# Side-chain replacements in a minibinder for methylmalonyl-CoA mutase

Target, a methylmalonyl-CoA mutase sequence from Nitrososphaerota: MKQKAQTRNIKILVAKLGLDGHDRGALVLCRAFRDAGMEVIYSGLFATPERVAQIAEDEDVDAIAMSLLNGAHGTLFPRVVKALKKKKINDVLVVGGGVIPEIDHKDLIKAGVDHVFGPGTPLPTIIDHINTGVAKLRKI

Starting binder, 68 residues: SPYNVPAIRRFLEEQRALVQAALRAGRPFAIPGMSKESLFDMLDEAEANVPALRDLARELKAILRRVR

Co-folded model of the target and the binder:
Amino acid sequence: MKQKAQTRNIKILVAKLGLDGHDRGALVLCRAFRDAGMEVIYSGLFATPERVAQIAEDEDVDAIAMSLLNGAHGTLFPRVVKALKKKKINDVLVVGGGVIPEIDHKDLIKAGVDHVFGPGTPLPTIIDHINTGVAKLRKI
Amino acid sequence: SPYNVPAIRRFLEEQRALVQAALRAGRPFAIPGMSKESLFDMLDEAEANVPALRDLARELKAILRRVR
């Protein structure tokens, strides 16, 4: 039972946060995650932190991959973490990516983002981190 | 430009319609997945960074202040 639950397909929310209105990168992530065997939920454009947390609760996701291009990650990513804590959701892997300068990664980790991918990180690397991170959370 | 202005305009116009309807009906703000604070933050960003949307953002902020 527990062994089987730890090997179940990952349900991941791909969240497009912020006001930039560009969804191409998020849709590429959705395709790659589906090809890797994940069940993918896409937030749509202009998702707010509270909407992301609500979808994560309603769908009982294993992970959230946050995507942002316009530099607002320093504000929005921590707000997603806060919204999840407010709902008492503590068993979801939260990762972020996009145009995120390396200097900002430490502050995002400190705010509770589990991992931050820099621009140009290969998709297989992202997928491996997600598989590994969810497996660790499933072990308690 | 990091802003897809046509997509953002359509989105803000949709929010304006929802906020106007709530105001006209005397109902509180109730857009699913959207707090007033988050919508104000988006409108502040649009006003500050997207000149083409400045007037729309200012108009919608004024309407939003009137909704419970």
């Amino acid at each position: 039972m527990k062994q089987k639950a730890q090997t179940r397909n990952i349900k991941i929310l791909v969240a497009k946060l912020g006001l930039d209105g560009h969804d191409r990168g998020a849709l590429v992530l959705c395709r790659a995650f589906r090809d890797a065997g994940m069940e993918v939920i896409y937030s749509g454009l202009f998702a707010t932190p509270e909407r992301v947390a609500q979808i994560a609760e309603d769908e009982d996701v294993d992970a959230i991959a946050m995507s942002l291009l316009n530099g607002a990650h320093g504000t929005l990513f921590p707000r997603v973490v806060k919204a999840l804590k407010k709902k008492k959701i503590n068993d979801v892997l939260v990762v972020g990516g996009g145009v995120i300068p390396e200097i900002d990664h430490k502050d995002l980790i400190k705010a509770g983002v589990d991992h931050v991918f820099g621009p140009g990180t290969p998709l297989p690397t992202i997928i491996d981190h997600i598989n590994t991170g969810v497996a660790k959370l499933r072990k308690i | 430009s990091p802003y897809n202005v046509p997509a953002i305009r359509r989105f803000l116009e949709e929010q304006r319609a929802l906020v106007q309807a709530a105001l006209r009906a005397g109902r509180p703000f109730a857009i699913p997945g959207m707090s007033k604070e988050s919508l104000f933050d988006m409108l502040d960003e649009a006003e500050a960074n997207v000149p083409a949307l400045r007037d729309l953002a200012r108009e919608l902020k004024a309407i939003l202040r009137r909704v419970r």

The site centers on two target loops, Gly18 to His22 and Leu45 to Thr48, with Glu50, Asn70 and Arg79 nearby. The binder meets it with two helices and the loops preceding them. Every structure here, and every gain, loss or tie, is computed rather than measured.

## Trial 1: A7S, I8P

Problem: In the first helix, binder Ala7 grazes target Gly21 and Phe46, while Ile8 rests against target Leu19, Asp20 and Phe46. What do serine and proline do here?

Solution: The variant is expected to be a much weaker binder and cannot be placed reliably. Proline may disrupt the helix, though neither replacement is tested alone. The starting sequence remains the working design.

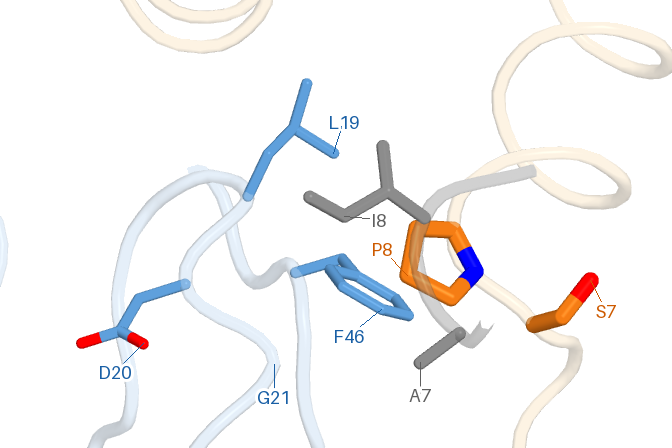
A7S and I8P beside target Leu19, Asp20, Gly21 and Phe46, with old side chains gray, new ones orange and target residues blue. Here and below, any dashes link polar atoms that lie close in one sampled model; the discussion ignores those that don't recur across predictions.

## Trial 2: I8V

Problem: What if binder Ile8, against target Leu19, Asp20 and Phe46, shortens to valine?

Solution: A stronger binder is expected, and I8V is kept. Valine retains target Leu19 and Phe46 but leaves Asp20, perhaps fitting the hydrophobic patch without crowding its charged neighbor.

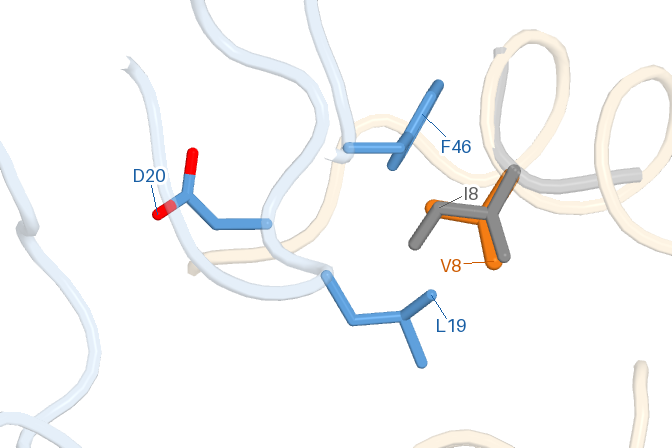
I8V beside target Leu19, Asp20 and Phe46.

## Trial 3: V8I, L12V, A46I

Problem: Binder Val8 touches target Leu19 and Phe46, Leu12 has no lasting contact, and Ala46 skims target Leu19. How does this reshuffling of bulk fare?

Solution: It is expected to give a much weaker binder and is dropped. Binder Ile46 reaches target Leu19, but Ile8 and Phe11 lose it, suggesting displaced packing. Binder Ser35 also loses its backbone hydrogen bond to target Glu50, while Gly33 gains one to target Arg51.

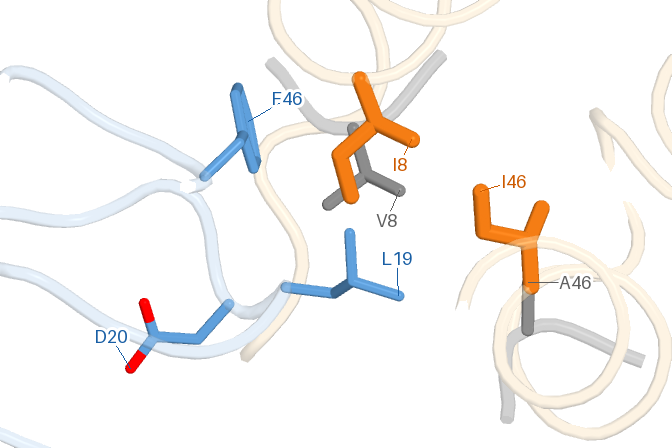
V8I and A46I beside target Leu19, Asp20 and Phe46.

## Trial 4: P2T, V8A, M42F

Problem: Binder Pro2 hydrogen-bonds through its backbone to target His22; Val8 and second-helix Met42 both touch target Leu19 and Phe46. What follows from replacing all three?

Solution: The result is expected to be a stronger binder and becomes the working design. Thr2 keeps the bond, Ala8 touches only target Leu19, and Phe42 spans target Gly18, Leu19, Phe46 and Thr48. Binder Glu37 gains a salt bridge to target Arg79. The ring's wider coverage may help, but its contribution is not isolated.

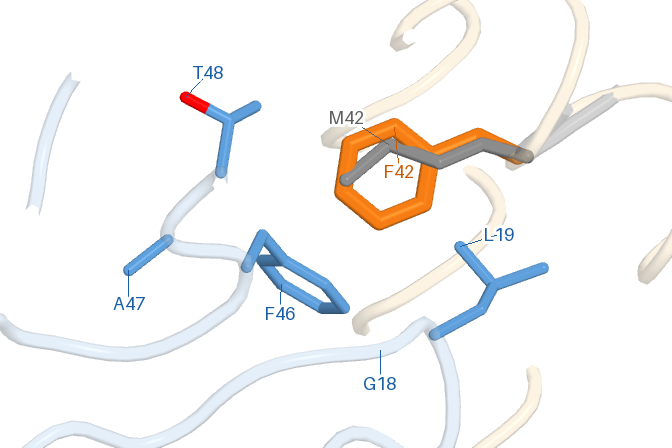
M42F beside target Gly18, Leu19, Phe46, Ala47 and Thr48.

## Trial 5: A7R, D41N

Problem: Binder Ala7 lies at the fringe of target Gly21 and Phe46, and Asp41 forms a salt bridge with target Arg79. What happens when both positions change charge?

Solution: Expect a stronger binder; both replacements carry forward. Arg7 pairs with target Asp23, hydrogen-bonds to the Gly21 backbone and lies against Leu45. These gains plausibly outweigh losing the Arg79 salt bridges from binder positions 37 and 41, and binder Asn4's bond to target Gly21.

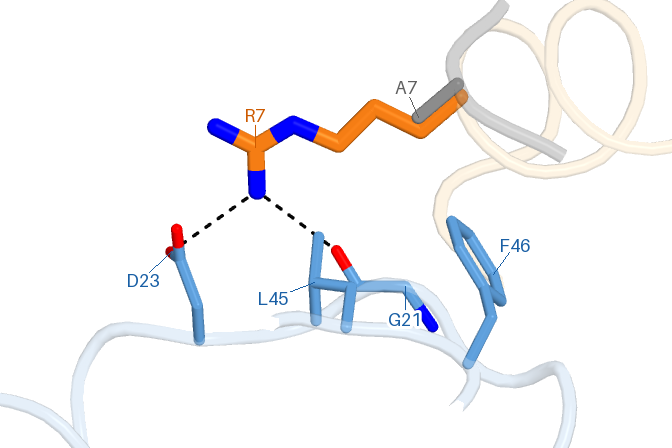
A7R beside target Gly21, Asp23, Leu45 and Phe46.

## Trial 6: E37P

Problem: Binder Glu37, in the second helix, now only brushes target Arg79. Can proline stand in?

Solution: This variant is expected to be a much weaker binder, with no dependable placement, and is rejected. So slight a contact hardly explains that; proline may distort the helix.

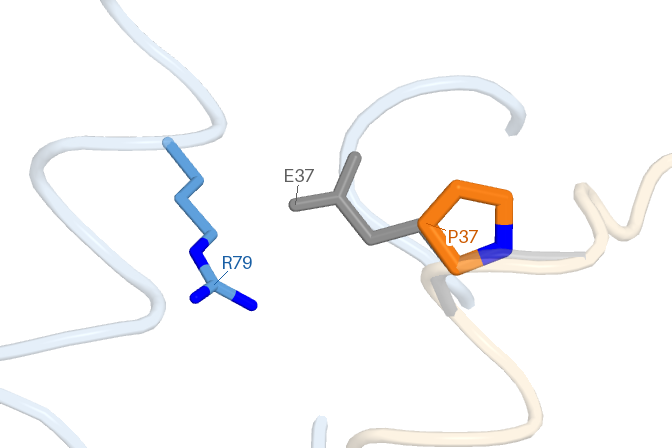
E37P overlaid on the earlier pose, near target Arg79.

## Trial 7: F11M

Problem: Binder Phe11 lies against target Leu19 and Phe46. How does methionine compare?

Solution: A much weaker binder is expected, and its position is uncertain. Methionine is hydrophobic too, so the rigid ring's shape probably matters. Phe11 stays.

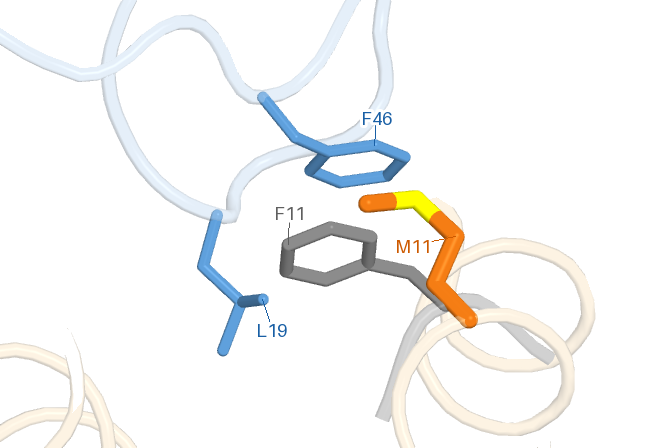
F11M overlaid on the earlier pose, beside target Leu19 and Phe46.

## Trial 8: F11V, M34A, E37W

Problem: Binder Phe11 covers target Leu19 and Phe46, loop residue Met34 touches target Thr48, and Glu37 grazes target Arg79. What if two shrink and the third grows?

Solution: The combination is expected to be a much weaker binder and is discarded. No reliable complex emerges. Losing the ring again is a plausible cause, though the other replacements may contribute.

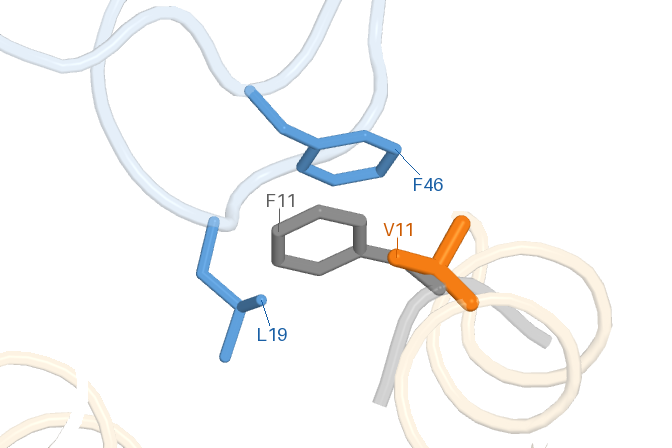
F11V overlaid on the earlier pose, beside target Leu19 and Phe46.

## Trial 9: T2F, Y3F

Problem: Binder Thr2 bonds through its backbone to target His22, and Tyr3 sits against target Leu19, Asp20 and Asn70. Does phenylalanine suit these loop positions?

Solution: The pair is expected to make a much weaker binder, without a trustworthy pose, and is not kept. Added bulk or lost hydroxyls may suit this partly polar edge poorly.

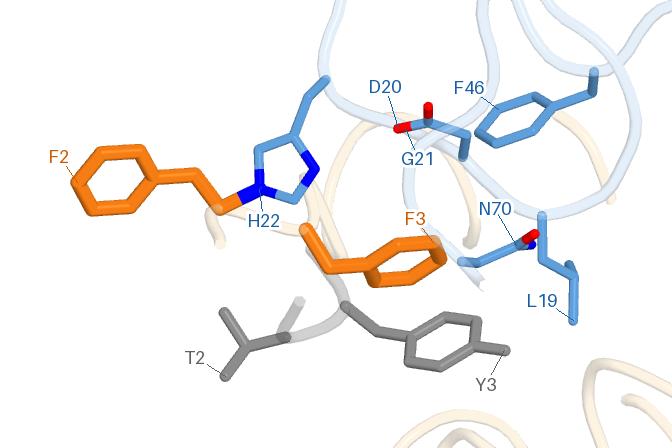
T2F and Y3F beside target Leu19, Asp20, His22 and Asn70.

## Trial 10: R7T

Problem: Binder Arg7 engages target Gly21, Asp23 and Leu45. What does threonine do in its place?

Solution: Expect a much weaker binder that cannot be confidently positioned. Threonine is short and neutral, so it presumably cannot replace the salt bridge to target Asp23. Arg7 remains.

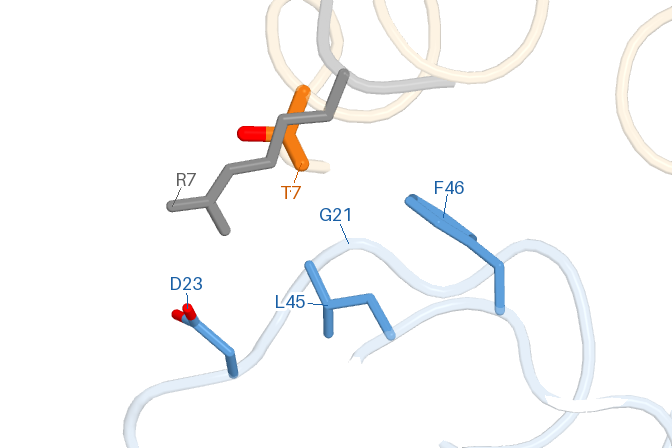
R7T beside target Gly21, Asp23, Leu45 and Phe46.

## Trial 11: A46F

Problem: Binder Ala46, in the second helix, lightly touches target Leu19. What does a ring do here?

Solution: The variant is expected to be a much weaker binder, with unresolved placement, so alanine stays. Together with the earlier isoleucine variant, this suggests little spare room.

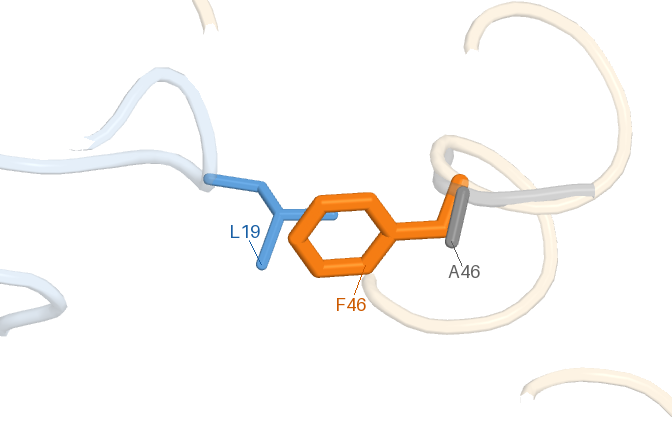
Binder replacement A46F overlaid on the earlier pose, beside target Leu19.

## Trial 12: N41D

Problem: Binder Asn41 just reaches target Arg79. What does restoring aspartate change?

Solution: This is expected to be an equally strong binder, roughly, and Asn41 stays. The salt bridge returns without clear benefit, perhaps because water competes for it. That points to A7R as the source of trial 5's gain.

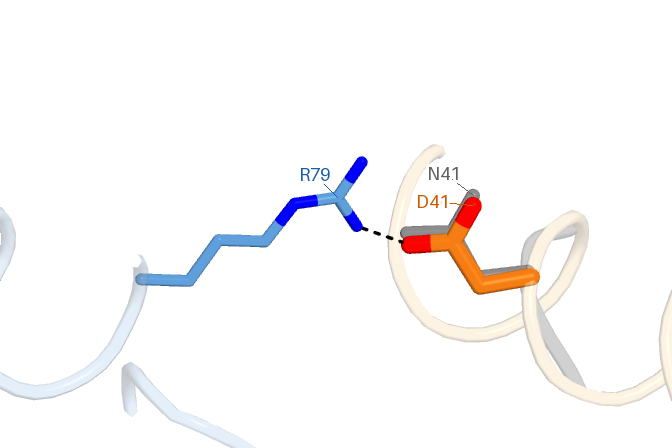
N41D near target Arg79.

## Trial 13: Y3H, F42M

Problem: Binder Tyr3 touches target Leu19, Asp20 and Asn70; Phe42 touches target Gly18, Leu19, Phe46 and Thr48. How do histidine and methionine fare?

Solution: Together they are expected to yield a much weaker binder and are dropped. His3 keeps its neighbors and adds a hydrogen bond to target Asn70, but Met42 misses target Thr48. Binder Glu45 loses target Leu19, and Thr2 its bond to target His22. Those losses may outweigh the new bond.

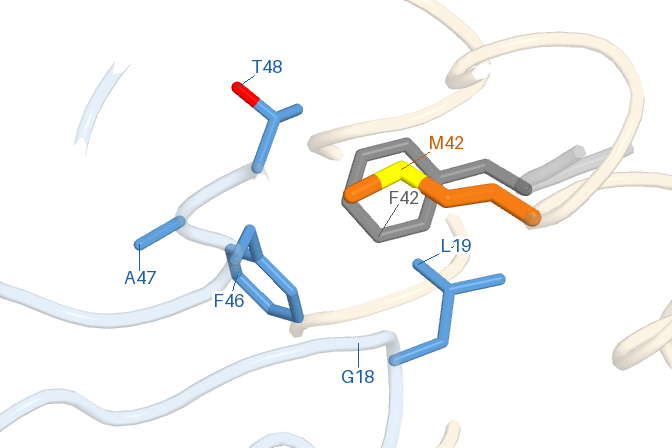
F42M beside target Gly18, Leu19, Phe46, Ala47 and Thr48.

## Trial 14: A8V, M34H

Problem: Binder Ala8 touches target Leu19, and Met34 leans on target Thr48. What happens with valine and histidine?

Solution: A much weaker binder is expected, with no settled pose, and neither is kept. Valine served earlier, which casts suspicion on His34, although Val8 might now crowd the larger binder Phe42.

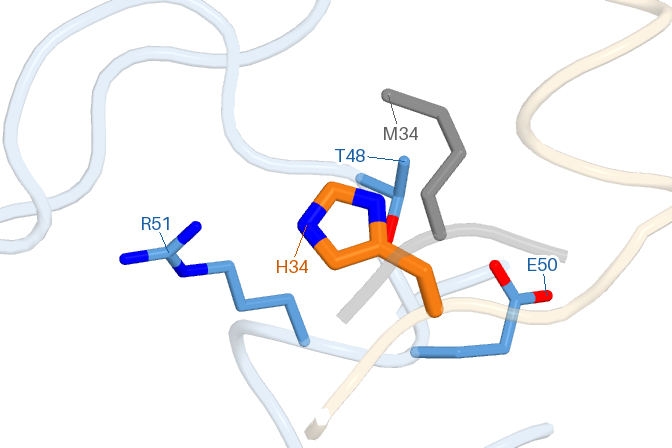
M34H near target Thr48, Glu50 and Arg51.

## Trial 15: S38Q

Problem: Binder Ser38, in the second helix, touches target Thr48 and hydrogen-bonds to Glu50. Can glutamine do the same?

Solution: The variant is expected to be a much weaker binder and lacks a reliable placement. Glutamine is polar but probably too long for this close approach. Ser38 stays.

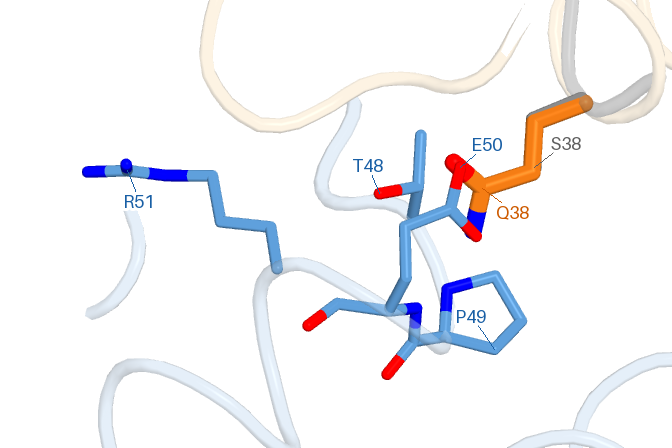
S38Q overlaid on the earlier pose, near target Thr48, Pro49, Glu50 and Arg51.

## Trial 16: S35H

Problem: Binder loop residue Ser35 hydrogen-bonds to target Glu50 through both backbone and side chain. What does histidine do?

Solution: It is expected to make a much weaker binder and is rejected. The binder adopts a different pose, with His35 making no lasting target contact. The ring likely cannot reproduce serine's compact grip on the carboxylate.

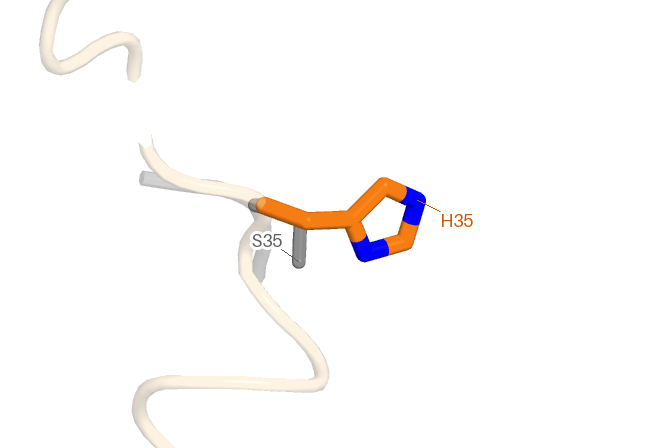
S35H, with the old binder overlaid on the new pose and no target residue near enough to draw.

## Trial 17: F11Y, L12Y, E37F

Problem: Binder Phe11 touches target Leu19 and Phe46, Leu12 now touches target Leu19, and Glu37 skims target Arg79. How do these aromatic replacements fare?

Solution: Expect a much weaker binder, with no credible pose; all three are dropped. The tyrosines may bring unwelcome bulk and hydroxyls to the hydrophobic patch, but individual effects are unknown.

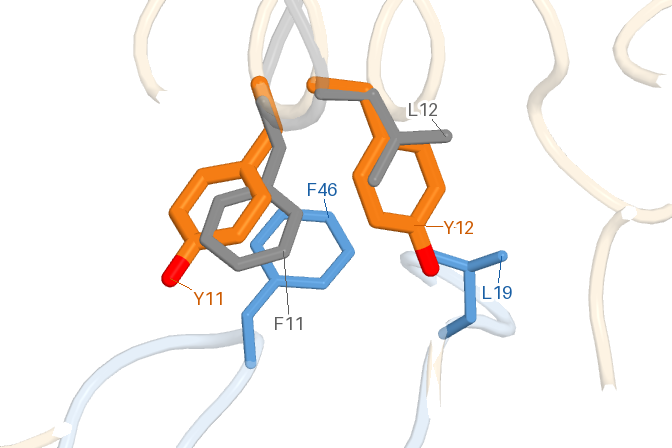
F11Y and L12Y overlaid on the earlier pose, beside target Leu19 and Phe46.

## Trial 18: T2S, S35R

Problem: Binder Thr2 bonds to target His22, and Ser35 to target Glu50. What follows from serine and arginine, respectively?

Solution: The pair is expected to be a much weaker binder, cannot be placed reliably and is discarded. Arginine complements glutamate's charge but, like histidine, may be too large here. T2S is not tested separately.

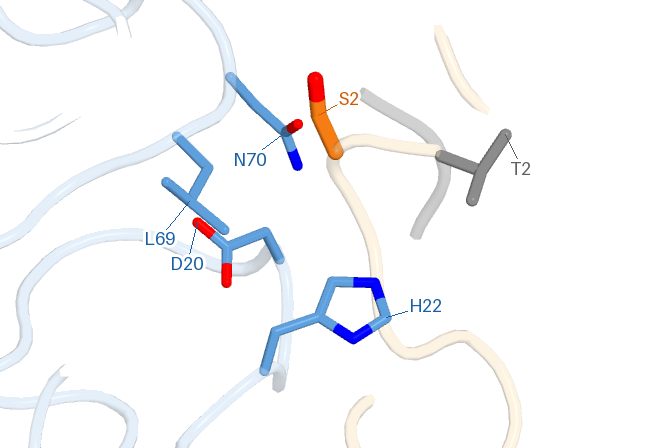
T2S overlaid on the earlier pose, near target Asp20, His22, Leu69 and Asn70.

## Trial 19: S1G, R7A, A57T

Problem: Binder Ser1 and third-helix Ala57 make no lasting target contact, while Arg7 engages target Gly21, Asp23 and Leu45. What do these replacements do together?

Solution: A much weaker binder is expected, so the working design stands. Gly1 and Thr57 remain out of contact, and Ala7 only brushes target Phe46. Binder Asn4 regains its bond to target Gly21, but losing arginine's interactions probably dominates.

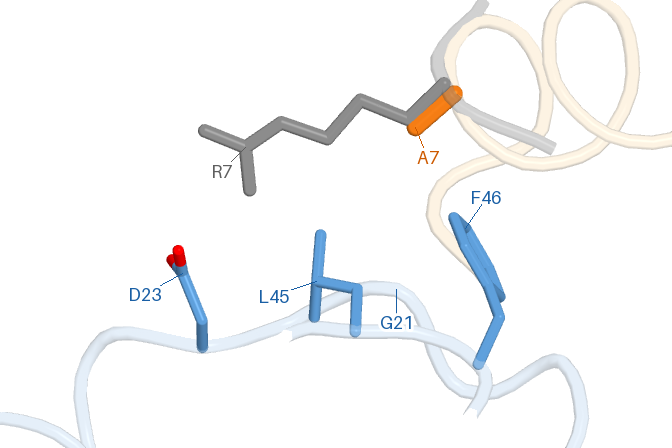
R7A beside target Gly21, Asp23, Leu45 and Phe46.

## The resulting design

The best design comes from trial 5: STYNVPRARRFLEEQRALVQAALRAGRPFAIPGMSKESLFNFLDEAEANVPALRDLARELKAILRRVR

It carries P2T, A7R, I8A, D41N and M42F. It is expected to be a much stronger binder than the starting design, and its interface is predicted with confidence.

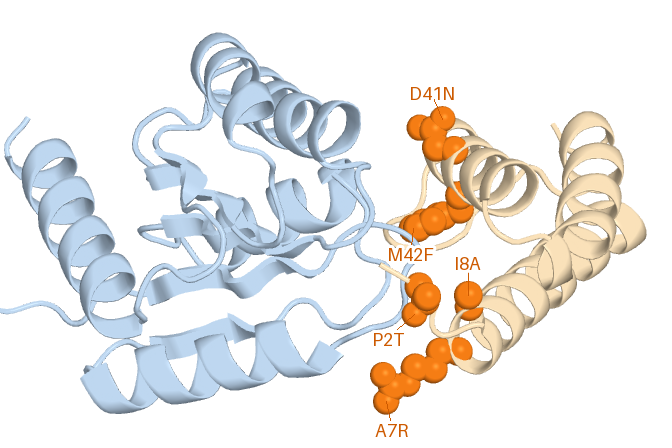
The final complex, with the target pale blue, the binder pale orange and side chains that differ from the start as orange spheres.

## What this target wants

The predictions favor a closely fitted hydrophobic cover over target Leu19 and Phe46: phenylalanine at binder positions 11 and 42, a small side chain at 8, and Leu12 alongside. Binder Tyr3 and Glu45 also flank target Leu19, with Glu45 hydrogen-bonding to its backbone.

Around that center, they favor precise polar contacts. Binder Arg7 supplies the reach and charge for target Asp23, while small serines at 35 and 38 hold target Glu50. The binder backbone bonds to target His22 and Asp20 through positions 2 and 4, and to target Thr48 through Gly33, beside Met34. A salt bridge from binder position 41 to target Arg79 appears optional.

The predictions argue against proline in the contacting helices, bulk at binder positions 35, 38 and 46, shortening Arg7, and replacing Phe11. Preferences at binder positions 2, 3, 8, 12, 34 and 42 are less certain, because they rest largely on combined replacements.